# Tuning a minibinder against PolC-type DNA polymerase III

The starting design is a helical, 83-residue minibinder whose third helix lies against a sequence from bacterial PolC-type DNA polymerase III. All structures and binding outcomes here are computed; none has been measured.

Target sequence: MSWLRARSAQLLWRKAVYWCVDLETTGLDPKKDRVLALAAVPVRDGVVRCSELLAVRVRADPDSPWGGVEAHGLLPTDLEAASPLVGVLRRLDVCLRQGVLVLHGAHVDVPFLERSYRACGIPWPRPPVVDTARLLQRMGHRLRWLGSEHVPLDLGSAREHLGLPAYPRHDAAWDAVATAELLVVLAFRLRARSLGDLVRWGG

Starting design: MDILEYIESTDTSNIDNVKKVIKKIFKLLKKKMKAGEDKDDLTDLMMILLDVVIDHEDDDELMDDDELMDEFKDIIKSFKKIV

Modelled complex:
């Protein structure tokens, strides 16, 4: 069956739930580097749901005095049963089994997530993935064929290019919200109809 | 020659000819959009054509020749409905 007919039968993109995740890490190598913070915010019916934000900061150093956890929606029992990161990953696991993982630069962040799930003894849920940097590349490719200019791929520069407000950079919660807003704008700018469109262009 | 006559007279078993037809359709749709024809179905077909070209020629080989030939049939069907 051709892709054109398959597109008409696919789920409307607004009917899927997107979990937009950002990680703050000590570096780019998942084998040598560690996760410092994780934030996740859902997009439902094309709307960013900031009130449902999940966030955690992780101890980077056993001797670090910042050792507390701010995990939105976590109960004390959850924290006592597992490390702070484990609690957030368990909650995100449920979300990702029913939704779509969205990242900016997925080739960097997915390996960190996979290792984090393995370290916690939780099977990687293997959700569909949409990379907003790849969606920007798709938009840039279309614009080049139409004779237009370069589209920046950096999250902050891309948002500025699209007329979105500037947020604090390199904060997991702000960058997760920034990625969620970018996803919605790109879905409209790319004229997405289905979840399949976003997964094809962003995968 | 009318674009529909061009399509009918073209040997579409040849992938190079299919690419030529796609480029002609793309140029016609681009011209219509510049002339102010702003219908959703015309814009949607333009985006499909761009994505087919990107996936076949400019991206990491997401679409091979056989897939392009299959997409071509549906592109022509959609194009005939617009014109």
């Amino acid at each position: 069956m051709s892709w054109l007919r398959a597109r008409s039968a696919q789920l409307l993109w607004r009917k899927a739930v997107y979990w937009c995740v950002d990680l703050e890490t000590t570096g780019l190598d998942p084998k040598k580097d560690r996760v410092l913070a994780l934030a996740a915010v859902p997009v439902r019916d094309g709307v960013v749901r900031c009130s449902e934000l999940l966030a955690v900061r992780v101890r980077a150093d056993p001797d670090s005095p910042w050792g507390g956890v701010e995990a939105h929606g976590l109960l004390p029992t959850d924290l006592e049963a597992a490390s702070p990161l484990v609690g957030v990953l368990r909650r995100l696991d449920v979300c990702l089994r029913q939704g779509v993982l969205v990242l900016h630069g997925a080739h960097v962040d997915v390996p960190f997530l996979e290792r984090s799930y393995r370290a916690c003894g939780i099977p990687w849920p293997r959700p569909p993935v949409v990379d907003t940097a790849r969606l920007l590349q798709r938009m840039g490719h279309r614009l080049r064929w139409l004779g237009s200019e370069h589209v920046p791929l950096d999250l902050g520069s891309a948002r500025e290019h699209l007329g979105l407000p500037a947020y604090p950079r390199h904060d997991a919660a702000w960058d997760a919200v920034a990625t969620a807003e970018l996803l919605v704008v790109l879905a409209f700018r790319l004229r997405a109809r289905s979840l399949g469109d976003l997964v094809r262009w962003g995968g | 020659m009318d674009i529909l006559e061009y399509i009918e007279s073209t040997d579409t078993s040849n992938i190079d000819n299919v690419k030529k037809v796609i480029k002609k359709i793309f140029k016609l749709l681009k011209k219509k959009m510049k002339a102010g024809e702003d219908k959703d179905d015309l814009t949607d077909l333009m985006m499909i054509l761009l994505d087919v070209v990107i996936d076949h020629e400019d991206d990491d080989e997401l679409m091979d020749d056989d897939e392009l030939m299959d997409e071509f049939k549906d592109i022509i069907k959609s194009f005939k409905k617009i014109v």

The binder's Asp40 and Asp44 form salt bridges with target Arg191. Further along, its Leu50, Val53 and Ile54 cover a helical patch comprising the target's Arg138, His141, Arg142, Trp145 and Leu146, with binder Asp51 and Asp55 pairing with arginines alongside. Each candidate makes one mutation in the working design, the best binder so far.

## 1. Position 48

What happens when isoleucine 48, in helix 3, changes to valine?

Result: Predicted binding is about the same. Ile48 touches target Leu4, while the shorter valine finds no lasting partner, and the hydrogen bond from binder Asp51 to target Trp201 also goes. Neither contact seems essential. Ile48 stays.

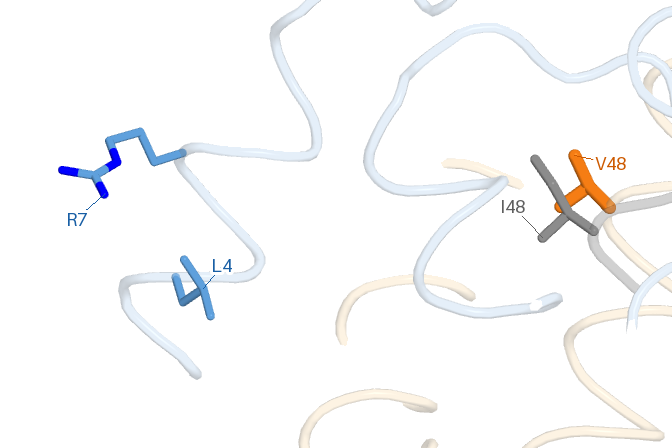
Isoleucine 48 to valine near Leu4 and Arg7, with the old side chain gray, the new one orange and target residues blue. The close-ups each come from a single predicted structure, whose polar contacts are dashed; the text counts only contacts that most of the models share.

## 2. Position 54

How does mutating isoleucine 54 to threonine, also in helix 3, turn out?

Result: The candidate comes out behind in the prediction. Ile54 rests against target Arg138, His141 and Arg142; with threonine, the binder cannot be placed reliably. A smaller, polar residue probably covers the arginines' hydrocarbon stems less well.

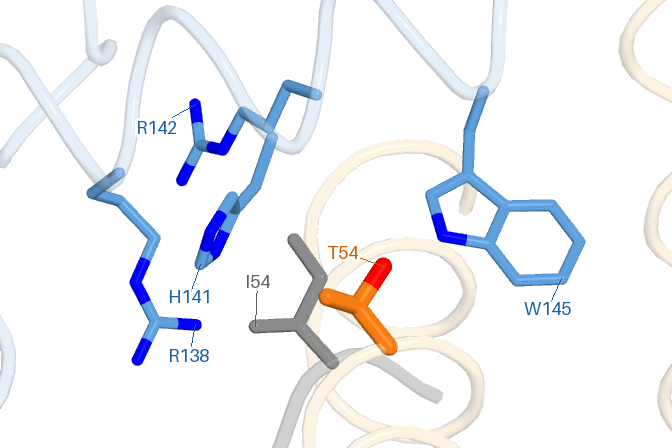
Isoleucine 54 to threonine, overlaid on the earlier pose, with target Arg138, His141, Arg142 and Trp145.

## 3. Position 74

Does changing aspartate 74 to asparagine in helix 5 matter?

Result: The prediction hardly moves. Neither residue holds a contact with the target, so this negative charge appears dispensable. The working design is unchanged.

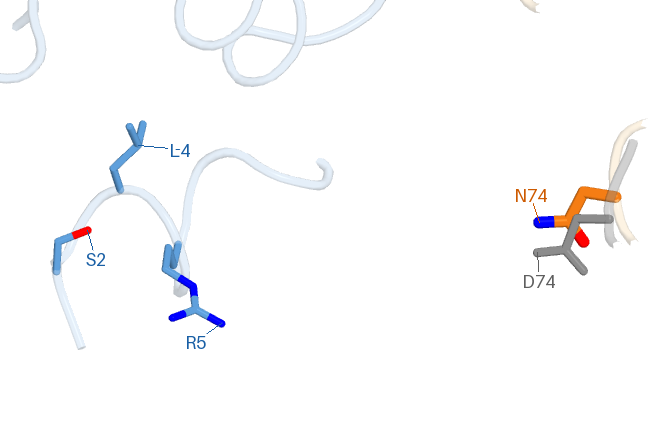
Aspartate 74 to asparagine, with target Ser2, Leu4 and Arg5.

## 4. Position 54

What about isoleucine 54 to arginine?

Result: The mutation is predicted to destabilize the complex. Isoleucine's packing against target Arg138, His141 and Arg142 gives way to an uncertain binding mode. Arginine brings positive charge to an already positive patch, but since neutral threonine also loses ground, poor fit may be the shared cause.

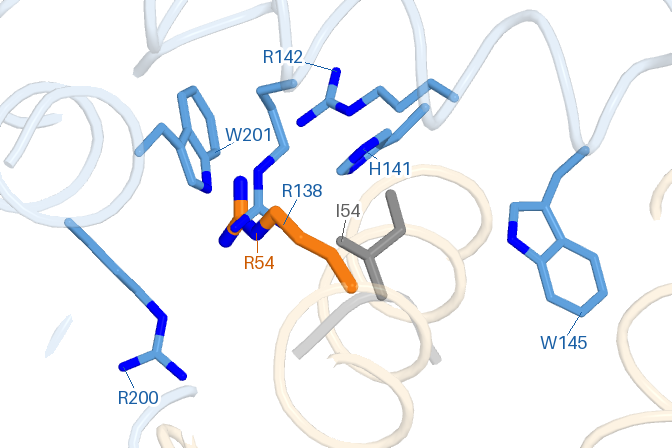
Isoleucine 54 to arginine, overlaid on the earlier pose, with target Arg138, His141, Arg142, Trp145, Arg200 and Trp201.

## 5. Position 72

What follows from mutating phenylalanine 72 to leucine in helix 5?

Result: Predicted binding is stronger, and Leu72 joins the working design. Neither side chain touches the target consistently, so direct contacts do not explain the gain. The binder does shift, perhaps because a smaller hydrophobic residue lets its helices settle differently.

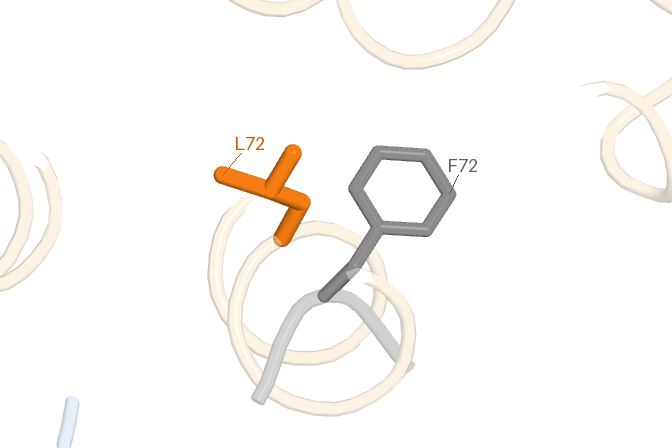
Phenylalanine 72 to leucine, with no target residue close enough to draw.

## 6. Position 73

Next door, what does lysine 73 to asparagine do?

Result: The predicted effect is neutral. This position has no regular target partner before or after, consistent with its charge mattering little. Lys73 remains.

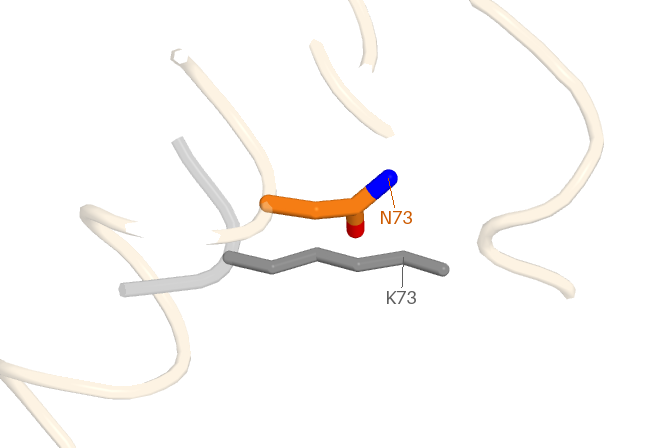
Lysine 73 to asparagine, with no target residue in drawing range.

## 7. Position 46

Back in helix 3, how does methionine 46 to glutamine fare?

Result: It falls behind the working design in the prediction. Met46 packs against target Leu146, which glutamine only grazes. The binder moves and its Glu57 gains a hydrogen bond to target Trp145, apparently too little compensation. A polar amide is probably a poorer neighbor for leucine than methionine is.

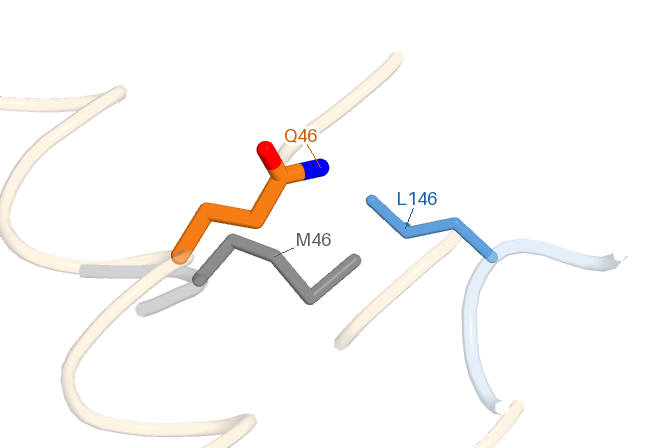
Methionine 46 to glutamine beside target Leu146.

## 8. Position 52

What is the effect of valine 52 to isoleucine, in the same helix?

Result: Predicted binding is weaker. Val52 has no persistent target contact, whereas isoleucine reaches target Trp3 and the binder shifts. The extra bulk may disturb the fit elsewhere; an added contact need not improve a design.

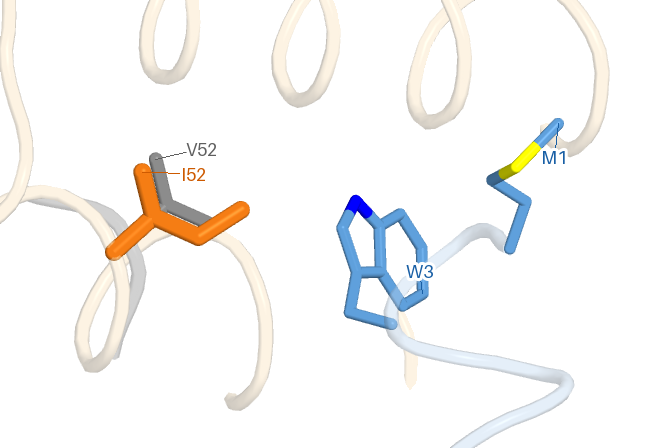
Valine 52 to isoleucine, with target Met1 and Trp3.

## 9. Position 51

How does the complex respond to aspartate 51 to tryptophan in helix 3?

Result: The predicted effect is strongly negative. Asp51 forms salt bridges with target Arg138 and Arg142 and hydrogen-bonds to Trp201. With tryptophan, no dependable placement emerges, probably because a bulky neutral ring cannot replace a small carboxylate between positive charges.

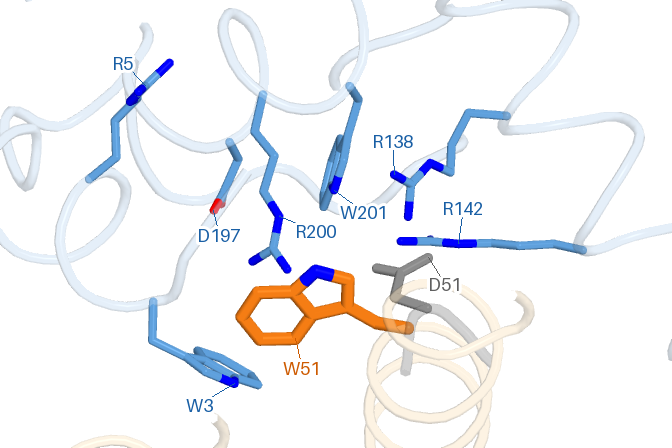
Aspartate 51 to tryptophan, with nearby target residues including Arg138, Arg142 and Trp201.

## 10. Position 71

In helix 5, what comes of glutamate 71 to tyrosine?

Result: The candidate lands far behind in the prediction, and its position on the target is uncertain. Glu71 has no stable target contact, so the contacts leave this unexplained. An effect on the binder's fold or overall charge is possible.

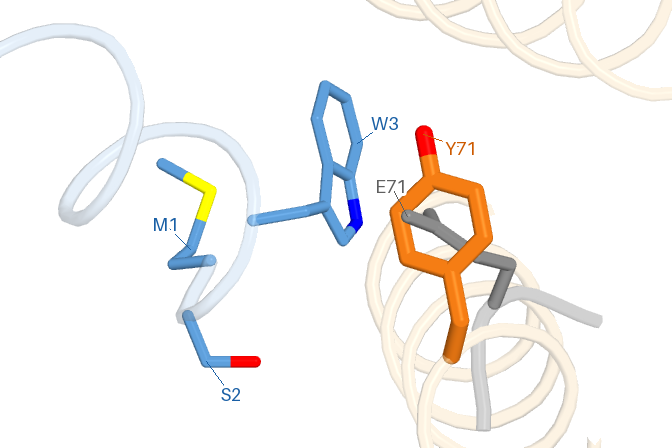
Glutamate 71 to tyrosine, with target Met1, Ser2 and Trp3.

## 11. Position 54

What does isoleucine 54 to methionine give?

Result: Predicted binding is much weaker. The packing against target Arg138, His141 and Arg142 is replaced by no clear arrangement, even though methionine is hydrophobic too. Together with threonine and arginine, this suggests the site prefers isoleucine's particular size and branched shape.

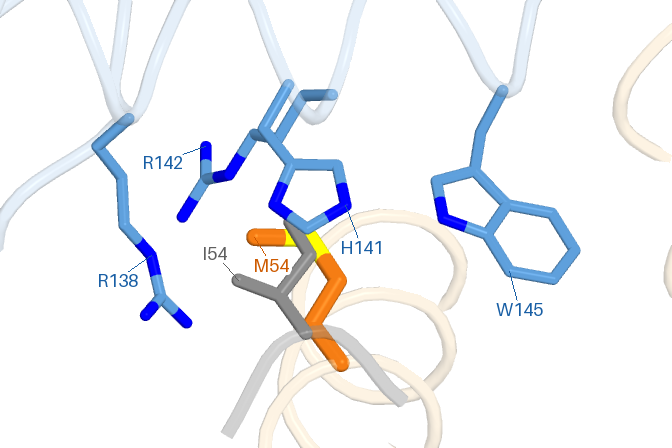
Isoleucine 54 to methionine, with target Arg138, His141, Arg142 and Trp145.

## 12. Position 50

One helical turn earlier, how does leucine 50 to aspartate perform?

Result: It is predicted to destabilize the complex greatly. Leu50 nestles among target Arg142, Trp145 and Leu146, while the aspartate candidate has no convincing docked position. Despite the nearby arginine, burying a charge against these nonpolar surfaces is likely costly.

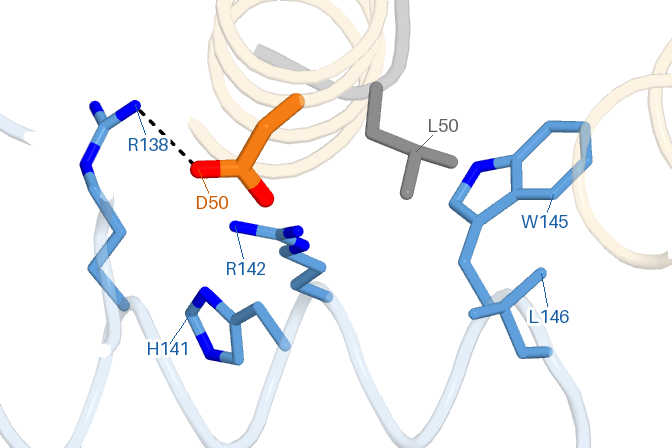
Leucine 50 to aspartate, with target Arg138, His141, Arg142, Trp145 and Leu146.

## 13. Position 14

What happens with asparagine 14 to lysine, in a binder loop?

Result: This candidate comes out ahead in the prediction and becomes the working design, carrying Lys14 and Leu72. Neither asparagine nor lysine engages the target steadily. The binder repositions and its Glu57 gains a hydrogen bond to target His141, so the benefit is presumably indirect.

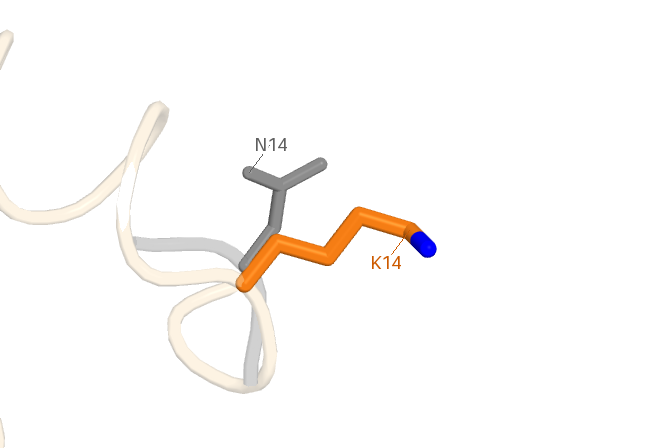
Asparagine 14 to lysine, with no target residue near enough to show.

## 14. Position 55

In helix 3, where does aspartate 55 to tryptophan lead?

Result: The predicted effect is large and negative. Asp55 makes a salt bridge with target Arg138, and with tryptophan the binding geometry becomes doubtful. As at position 51, lost charge, added bulk or both could be responsible.

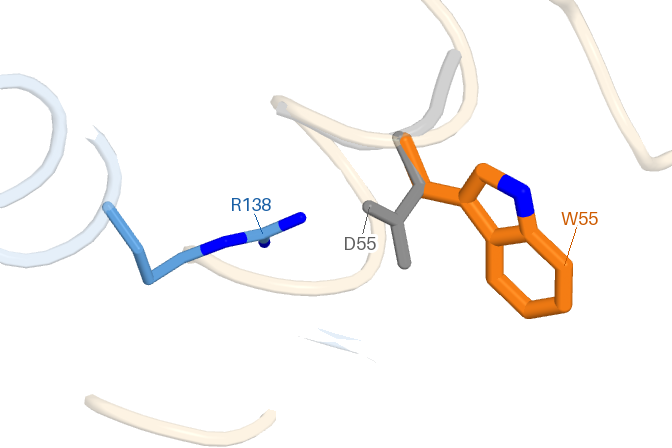
Aspartate 55 to tryptophan, overlaid on the earlier pose, with target Arg138.

## 15. Position 57

In the loop after helix 3, what does glutamate 57 to methionine do?

Result: Predicted binding is much stronger, and Met57 is kept. Glutamate hydrogen-bonds to target His141; methionine packs against it instead. The binder shifts, bringing its Met63, Leu72 and Ile76 onto target Trp145. Binder Lys30 loses contact with target Leu146, and binder Asp51 loses its hydrogen bond to target Trp201. Broader hydrophobic coverage of the tryptophan plausibly outweighs these losses.

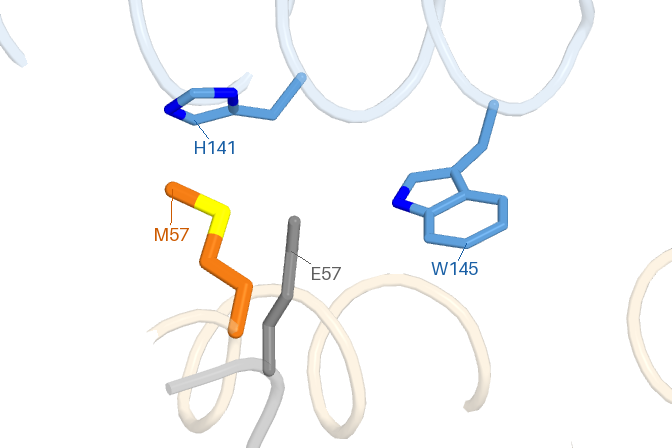
Glutamate 57 to methionine, with target His141 and Trp145.

## What this target wants

The best design combines phenylalanine 72 to leucine, asparagine 14 to lysine and glutamate 57 to methionine. It comes out far ahead of the start in the prediction, with a confidently modelled interface.

Final design: MDILEYIESTDTSKIDNVKKVIKKIFKLLKKKMKAGEDKDDLTDLMMILLDVVIDHMDDDELMDDDELMDELKDIIKSFKKIV

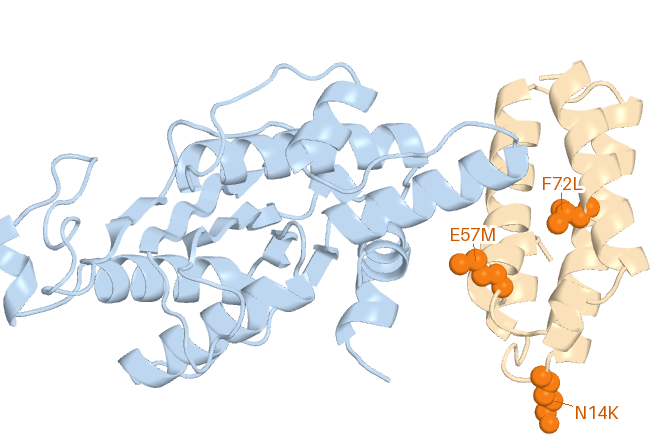
The final complex, with the target pale blue, the binder pale orange and the mutated side chains as orange spheres.

The predictions favor a hydrophobic core flanked by acidic residues. On the binder, that means leucine at 50 against target Arg142, Trp145 and Leu146, isoleucine at 54 against target Arg138, His141 and Arg142, and methionine at 57 on target His141. Binder Val53, Met63, Leu72 and Ile76 cover target Trp145, while binder Ile76, Phe79 and Lys80 meet target Leu146.

Aspartates are favored at binder positions 51 and 55, where both pair with target Arg138 and Asp51 also reaches target Arg142. Binder Asp40 and Asp44 retain their salt bridges to target Arg191, though neither is tested by mutation.

The predictions argue against polar replacements at binder positions 46 and 50, threonine, arginine or methionine at 54, extra bulk at 52, tryptophan at 51 or 55, and tyrosine at 71. They also favor exploring beyond the direct contacts, since the mutations at 14 and 72 each help without steadily touching the target when introduced.